# Designing a nanobody against a staphylococcal helix-turn-helix protein

The site on this target poses a mixed chemical problem. Its centre is greasy, which rewards nonpolar side chains, but its rim is polar and charged, and several backbone groups there can hydrogen-bond. A binder has to fill the greasy part without stranding polar groups or crowding out their partners.

The target is a helix-turn-helix domain-containing protein from Staphylococcus; such domains commonly bind DNA. The binder is a nanobody, numbered here sequentially along its chain rather than by an antibody scheme. Structures and outcomes alike are computed: the verdicts below rest on predicted interfaces, not on measured affinities.

Target sequence: METLNNILATNIRVAMAKENISITKLHLITGVARSSITDYRKGAVKQINLANLNKIANALNTKVSSLFLEGDSNGTNNHTTNQSGS

Starting binder sequence: QVQLQESGGGLVQPGGSLRLSCSASGSISSIILIGWYRQALGKQRELVANIFSDGRTAYIDSVKGRFTISRDNAKNMVYLQMNSLKPEDTAVYFCNALAPDPENEDDADEYWGQGTQVTVSS

Predicted complex (target, then binder):
Amino acid sequence: METLNNILATNIRVAMAKENISITKLHLITGVARSSITDYRKGAVKQINLANLNKIANALNTKVSSLFLEGDSNGTNNHTTNQSGS
Amino acid sequence: QVQLQESGGGLVQPGGSLRLSCSASGSISSIILIGWYRQALGKQRELVANIFSDGRTAYIDSVKGRFTISRDNAKNMVYLQMNSLKPEDTAVYFCNALAPDPENEDDADEYWGQGTQVTVSS
Repeated sequence: METLNNILATNIRVAMAKENISITKLHLITGVARSSITDYRKGAVKQINLANLNKIANALNTKVSSLFLEGDSNGTNNHTTNQSGS
Repeated sequence: QVQLQESGGGLVQPGGSLRLSCSASGSISSIILIGWYRQALGKQRELVANIFSDGRTAYIDSVKGRFTISRDNAKNMVYLQMNSLKPEDTAVYFCNALAPDPENEDDADEYWGQGTQVTVSS
């Protein structure tokens, strides 16, 4: 079933947009391959890698749990005058 | 390996309540995430509620305030308490678990139950 992959993809895309982080920047921060990040964003991963997902979540200022929880999207923008630094 | 079995489905009138149970093999506390999904006739399976290993929960908007997900680690059970049921809640409900692969703990595997029918009809 691809439902978890689709939830994860949506939350990652939303978090990347909120943090204004490109695939290239996320790759540079996390070391996760660009192709893997693309697959996560598309819901196309064949197997969820917990270590890589934790790195992605940290780079996006969110928790792994939030990336799996529909309707509990990243709403943490309210804490920073420093959003431009991302 | 994780094995899941649902129970508690049935026929109920609008406004009624049901509690779904999901029995998991092994220790539920080692499972990263357990969720309830539903699939109405002719529709794709959709998430309803999740409970993460640290106890955090989330719900889709259409069930917030009516459904409560909970777990009992001692009994290896996850529950979905469904109150104020509406005809739109009619679906097969599936338990789902995300757990580390025992042979490669960096990888997570997804496990599904067989489903239990919930029908809300007058």

On the target, Leu50, Val64 and Phe68 supply much of the greasy surface, with Met1 and Leu4 nearby. Gln47, Asn49, Ser65 and Ser66 add polarity, while Lys63 and Glu70 add opposite charges. The starting binder has no clearly predicted placement on this surface, so its individual contacts cannot be read with any trust. It serves as the first running best.

## p.Asn50Glu

Asn50 lies in CDR2, the second binding loop. This edit replaces its neutral amide with a negatively charged carboxylate. No reliable partner can be assigned to Asn50 in the starting model.

The p.Asn50Glu variant binds the target worse, probably. Glu50 has no dependable placement either, so the contacts do not explain the result. The starting binder remains the running best.

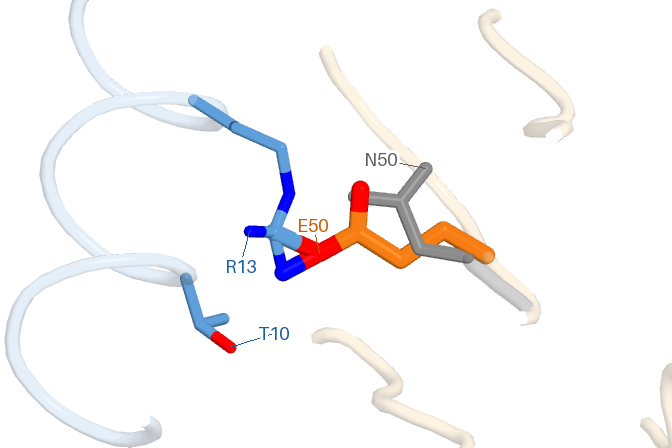
Close-up of p.Asn50Glu near target residues Thr10 and Arg13, with the old side chain in gray, the new one in orange and the target's residues in blue. In every panel, a dashed line is a polar contact in that particular model; the text follows the consensus of the predictions, so the two can differ.

## p.Asn96Thr

Asn96 is at the beginning of CDR3, the third binding loop. The edit exchanges an amide for a smaller side chain carrying a hydroxyl and a methyl group. Here too, the model offers no trustworthy contact for the original residue.

For binding to the target, p.Asn96Thr is predicted to be detrimental. Thr96 gains no clearly modelled partner, and the cause stays open. Asn96 is kept.

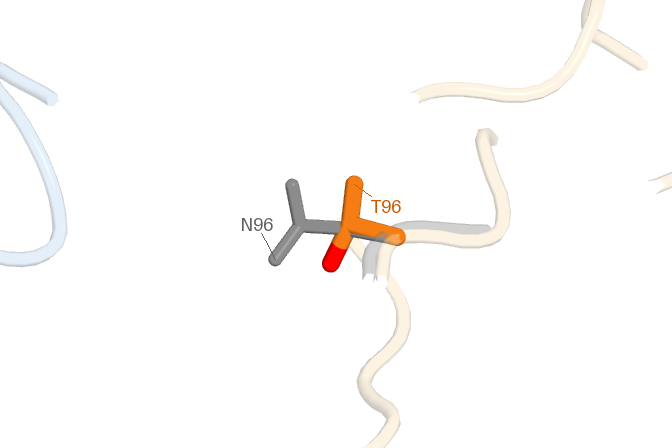
Close-up of p.Asn96Thr, with no target residue close enough to be drawn.

## p.Ala58Gly + p.Asp107Ile

This design changes two loops at once. In CDR2, Ala58 loses its methyl group to become glycine; in CDR3, the charged Asp107 becomes the nonpolar, branched isoleucine. Neither original residue has a reliably placed contact.

If this binder is edited by p.Ala58Gly + p.Asp107Ile, it will bind the target far more strongly, according to the prediction. The model now settles into a clear placement. Ile107 lies against the target's Gln47 and Asn49, while Gly58 only grazes Leu69 and Glu70. Replacing a charge with a nonpolar surface at 107 may help, but the two edits are not separated, so neither earns the credit alone. Both carry forward in the new running best.

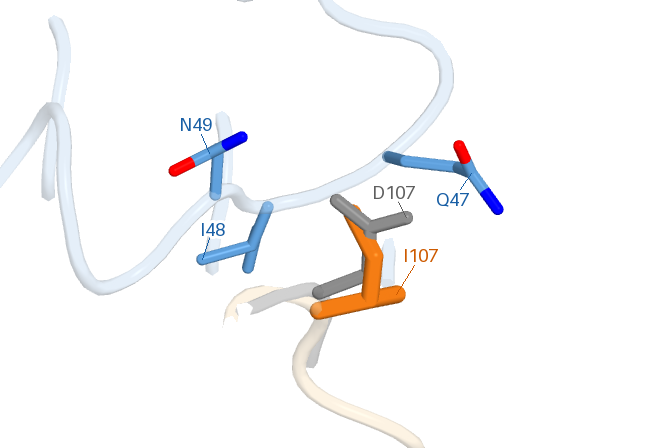
Close-up of p.Asp107Ile beside target residues Gln47, Ile48 and Asn49.

## p.Asp106Tyr + p.Ile107Asp

Two neighbouring CDR3 residues change here. Asp106 shares a backbone-to-backbone hydrogen bond with the target's Leu50 and rests against Ala51; it becomes the bulky, aromatic tyrosine. Ile107, in contact with Gln47 and Asn49, returns to aspartate.

The p.Asp106Tyr + p.Ile107Asp variant binds the target far worse, probably. Neither new residue has a dependable contact in the model. Lost nonpolar contact at 107 and added bulk at 106 are both plausible causes, and this design cannot apportion the blame. The running best keeps Asp106 and Ile107.

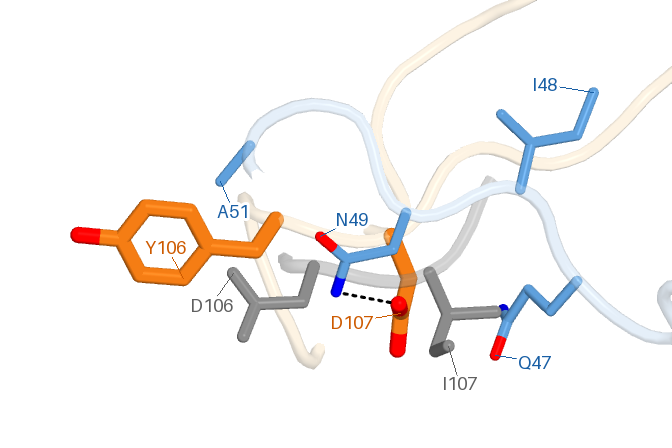
Close-up of p.Asp106Tyr + p.Ile107Asp near target residues Gln47, Ile48, Asn49 and Ala51.

## p.Asn50Val

With the binder now clearly placed, Asn50 has a visible role: its side chain hydrogen-bonds to the backbone of the target's Phe68. The edit substitutes valine, which is nonpolar.

For binding to the target, p.Asn50Val is predicted to be strongly detrimental. Val50 has no reliably modelled contact. The likely reason is polarity, since valine's side chain cannot form the hydrogen bond that asparagine makes. Asn50 stays in the running best.

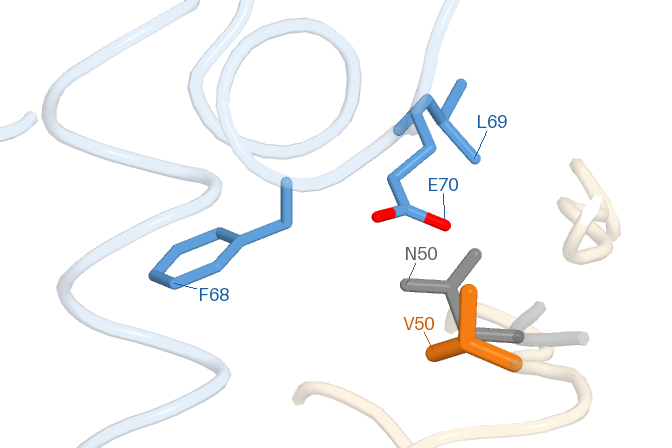
Close-up of p.Asn50Val near target residues Phe68, Leu69 and Glu70.

## p.Glu110Arg

Glu110 sits late in CDR3. Its side chain hydrogen-bonds to the backbone of the target's Met1 and also rests against that residue. The edit reverses its charge from negative to positive and lengthens the side chain.

If this binder is edited by p.Glu110Arg, it will bind the target far less strongly, the model suggests. Arg110 shows no dependable replacement for the Met1 contacts. The reversed charge probably suits this spot poorly. Glu110 is retained.

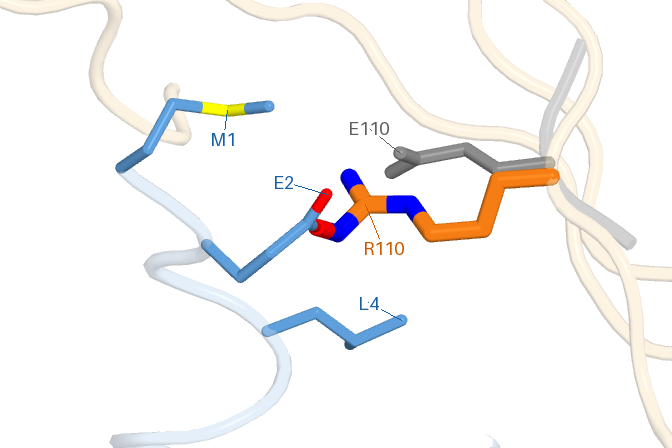
Close-up of p.Glu110Arg near target residues Met1, Glu2 and Leu4.

## p.Pro100Leu

Pro100, in CDR3, lies against the target's Leu50. Leucine is also nonpolar, but it is more flexible than proline's ring, so the edit changes shape more than polarity.

The p.Pro100Leu variant binds the target worse, probably. Leu100 has only light contact with Leu50. Elsewhere, the binder's Leu47 reaches Ile7 and its Arg56 hydrogen-bonds to Ser65, but Asp54 loses its hydrogen bond to Ser65 and Glu110 loses the one to the Met1 backbone. Weaker nonpolar contact at 100 may contribute to the decline, though the wider rearrangement clouds the cause. Pro100 remains.

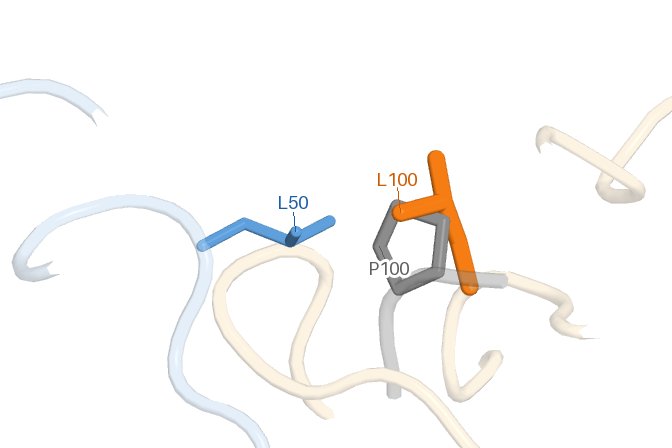
Close-up of p.Pro100Leu beside target residue Leu50.

## p.Ile32Arg

Ile32 belongs to CDR1, the first binding loop, and presses against the target's Leu50. The edit puts a long, positively charged side chain where a compact, nonpolar one had been.

For binding to the target, p.Ile32Arg is predicted to be strongly detrimental. Arg32 has no dependable contact in the model. A charge is probably a poor match for the greasy surface of Leu50. The running best keeps Ile32.

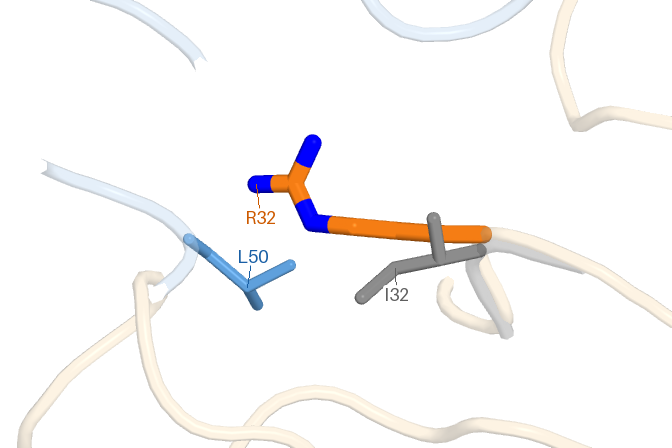
Close-up of p.Ile32Arg near target residue Leu50.

## p.Asp54Tyr + p.Ile107Phe

This design edits CDR2 and CDR3 together. Asp54 hydrogen-bonds to the target's Ser65 and is replaced by an uncharged aromatic residue. Ile107, which lies against Gln47 and Asn49, is replaced by the larger, aromatic phenylalanine.

If this binder is edited by p.Asp54Tyr + p.Ile107Phe, it will bind the target far less strongly, by prediction. Phe107 still contacts Gln47 and Asn49, but Tyr54 finds no lasting partner. The binder's Leu47 gains contact with Ile7, Arg56 a hydrogen bond to Ser65, and Asp101 one to Gln47. Against that, Pro100 leaves Leu50, Ala108 leaves Ile48, and Glu110 loses its hydrogen bond to the Met1 backbone. Added aromatic bulk may disturb the fit, but the pair cannot show which edit does the harm. Neither is adopted.

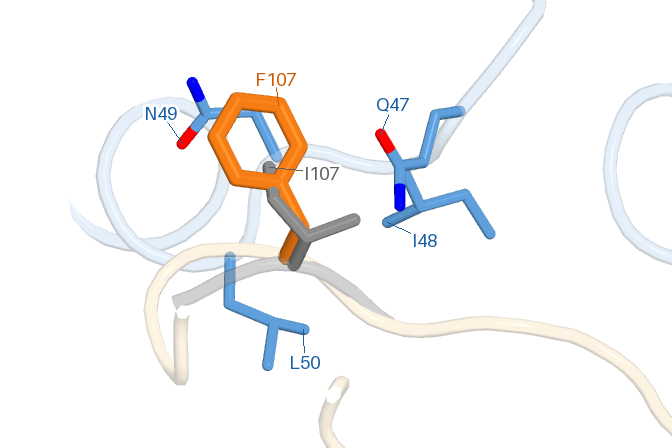
Close-up of p.Ile107Phe near target residues Gln47, Ile48, Asn49 and Leu50.

## p.Phe52Ala

Phe52 is a large aromatic residue in CDR2, in contact with the target's Val64, Ser65 and Phe68. The edit cuts it back to a single methyl group, giving up most of that nonpolar surface.

The p.Phe52Ala variant binds the target far better, probably. Ala52 itself makes only slight contact with Ser65 and Leu69, but its neighbours gain: Ile32 meets Ser65, Leu33 meets Leu69, and Asn50 adds a hydrogen bond to the backbone of Glu70. Asp54 loses its hydrogen bond to Ser65, and Asp106 its contact with Ala51. The smaller side chain probably leaves room for the surrounding loops to fit more closely. Ala52 joins Gly58 and Ile107 in the running best.

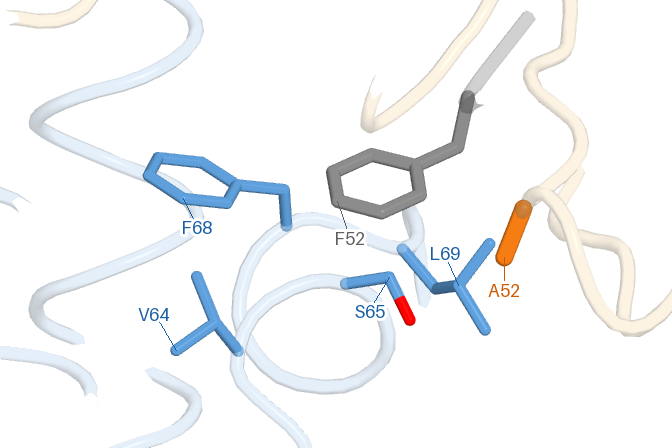
Close-up of p.Phe52Ala near target residues Val64, Ser65, Phe68 and Leu69.

## p.Gly55Ser

Gly55 is in CDR2 and has no lasting contact with the target. Serine adds a small polar side chain.

For binding to the target, p.Gly55Ser is predicted to be roughly neutral. Ser55 makes no lasting contact either, which fits the absence of a clear change. The running best retains Gly55.

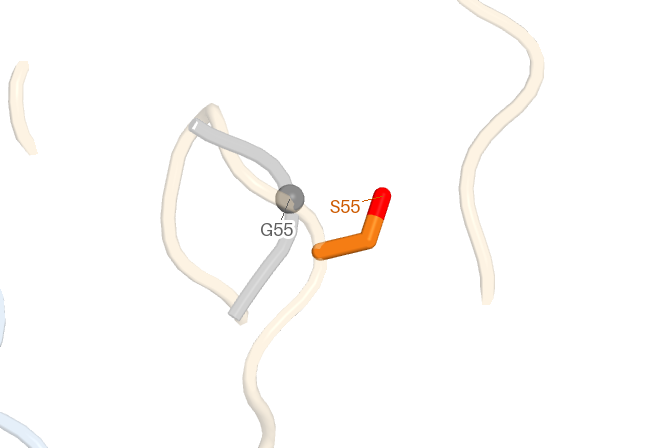
Close-up of p.Gly55Ser, with no target residue close enough to be drawn.

## p.Asp106Thr

At 106 in CDR3, the surviving contact is the backbone-to-backbone hydrogen bond with the target's Leu50. The edit removes aspartate's negative charge and introduces threonine's hydroxyl and methyl groups.

If this binder is edited by p.Asp106Thr, it will bind the target about as strongly, the prediction indicates. Thr106 preserves the hydrogen bond to Leu50. Because that bond uses backbone rather than side chain, a modest side-chain change may matter little. Asp106 stays.

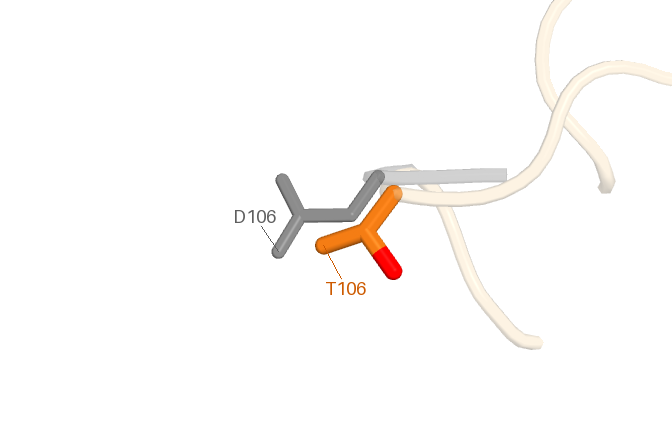
Close-up of p.Asp106Thr, with no target residue close enough to be drawn.

## p.Asn50Gln

Asn50 now hydrogen-bonds through its side chain to the backbone of both Phe68 and Glu70 on the target, and rests against Leu69. Glutamine keeps the amide group but is one carbon longer.

The p.Asn50Gln variant binds the target about equally, probably. Gln50 reproduces all of those contacts, although the binder's Ile60 loses its contact with Glu70. Keeping the polar amide likely accounts for the similar result. Asn50 remains in the running best.

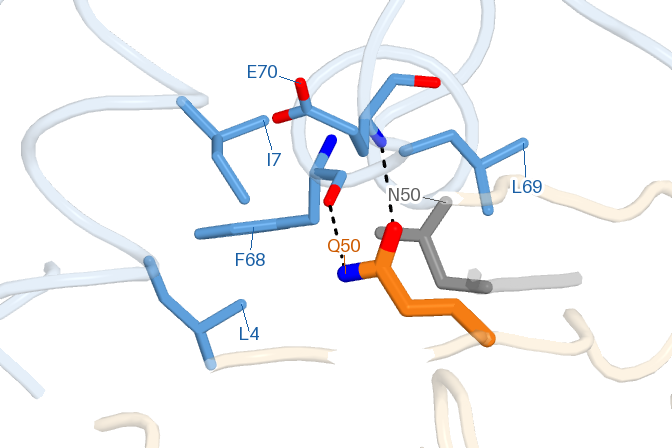
Close-up of p.Asn50Gln near target residues Leu4, Ile7, Phe68, Leu69 and Glu70.

## p.Leu33Pro + p.Glu110Asp

Leu33, in CDR1, rests against the target's Phe68 and Leu69; it becomes the rigid proline. In CDR3, Glu110 hydrogen-bonds to the Met1 backbone and touches Met1 and Leu4; it becomes aspartate, which keeps the negative charge on a shorter side chain.

For binding to the target, p.Leu33Pro + p.Glu110Asp is predicted to be strongly detrimental. Neither replacement has a reliably placed contact. Proline's rigidity and aspartate's shorter reach could each contribute, but their effects are not isolated. Leu33 and Glu110 are kept.

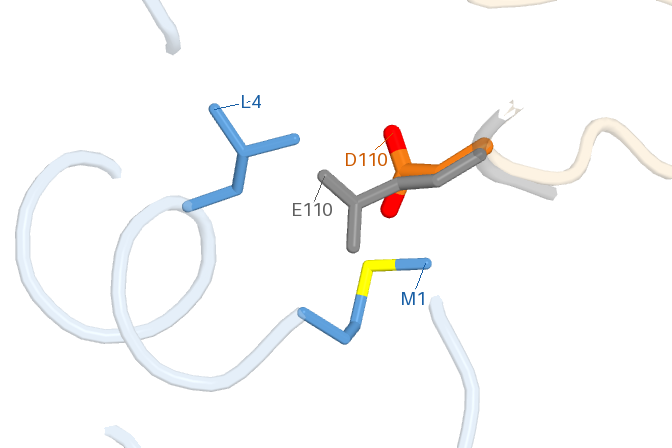
Close-up of p.Glu110Asp near target residues Met1 and Leu4.

## p.Leu33Ile

Leu33 is edited alone here, still starting from its contacts with Phe68 and Leu69. Isoleucine has the same size and nonpolar character, but its branch lies closer to the backbone.

If this binder is edited by p.Leu33Ile, it will bind the target more strongly, by prediction. Ile33 keeps both contacts, and the binder's Arg56 gains one with Ser66. The different branching may fit the greasy surface a little better. Ile33 is carried into the new running best.

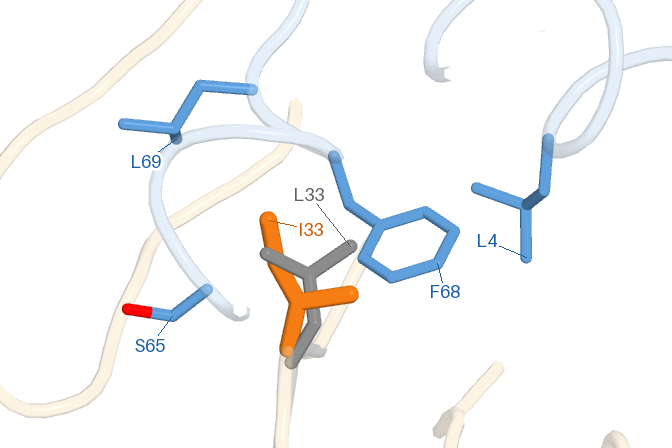
Close-up of p.Leu33Ile near target residues Leu4, Ser65, Phe68 and Leu69.

## p.Thr57Ser

Thr57, in CDR2, has only a glancing contact with the target's Leu69. Serine keeps the hydroxyl and drops a methyl group.

The p.Thr57Ser variant binds the target about equally, probably. Ser57 makes the same slight contact, while Arg56 loses its contact with Ser66. The small role of residue 57 probably explains why little changes. Thr57 stays.

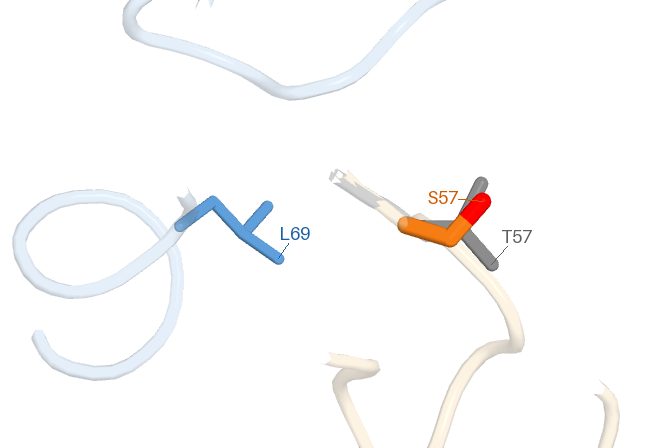
Close-up of p.Thr57Ser beside target residue Leu69.

## The best design and what this target wants

The overall best design combines p.Leu33Ile, p.Phe52Ala, p.Ala58Gly and p.Asp107Ile, and is predicted to bind far better than the starting binder.

Final binder sequence: QVQLQESGGGLVQPGGSLRLSCSASGSISSIIIIGWYRQALGKQRELVANIASDGRTGYIDSVKGRFTISRDNAKNMVYLQMNSLKPEDTAVYFCNALAPDPENEDIADEYWGQGTQVTVSS

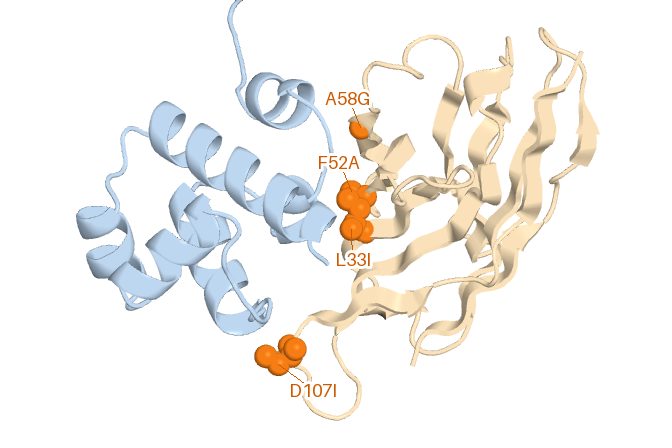
The whole final complex, with the target in pale blue, the binder in pale orange and the side chains that differ from the start shown as orange spheres.

The predictions favor compact, nonpolar residues facing the greasy centre. Isoleucine at 32 and 33 covers Leu50, Val64, Phe68 and Leu69, and Pro100 adds contact with Leu50. Arginine at 32 and leucine at 100 are both disfavored. At 52, small alanine is preferred to bulky phenylalanine, a reminder that a side chain's own contacts do not show what it costs its neighbours.

Polar contacts matter around that centre. Position 50 favors an amide, whether asparagine or glutamine, to hydrogen-bond with the backbone of Phe68 and Glu70; valine cannot do this. Glutamate also fares worse there, though it was tried only before the binder had a clear placement. Glu110 serves the Met1 backbone, and arginine is a poor substitute. Aspartate at 110 remains unresolved because it was tested alongside proline at 33. In the final model, Asp54 also forms a salt bridge with Lys63, which makes a negative charge there worth keeping, although no edit tests it alone.

Isoleucine at 107 is a sensible default, but every edit there came with another, so its own contribution is uncertain. Position 106 tolerates aspartate or threonine while its backbone bond to Leu50 holds. Positions 55 and 57 accept small changes with little predicted effect, so they offer freedom rather than obvious gains.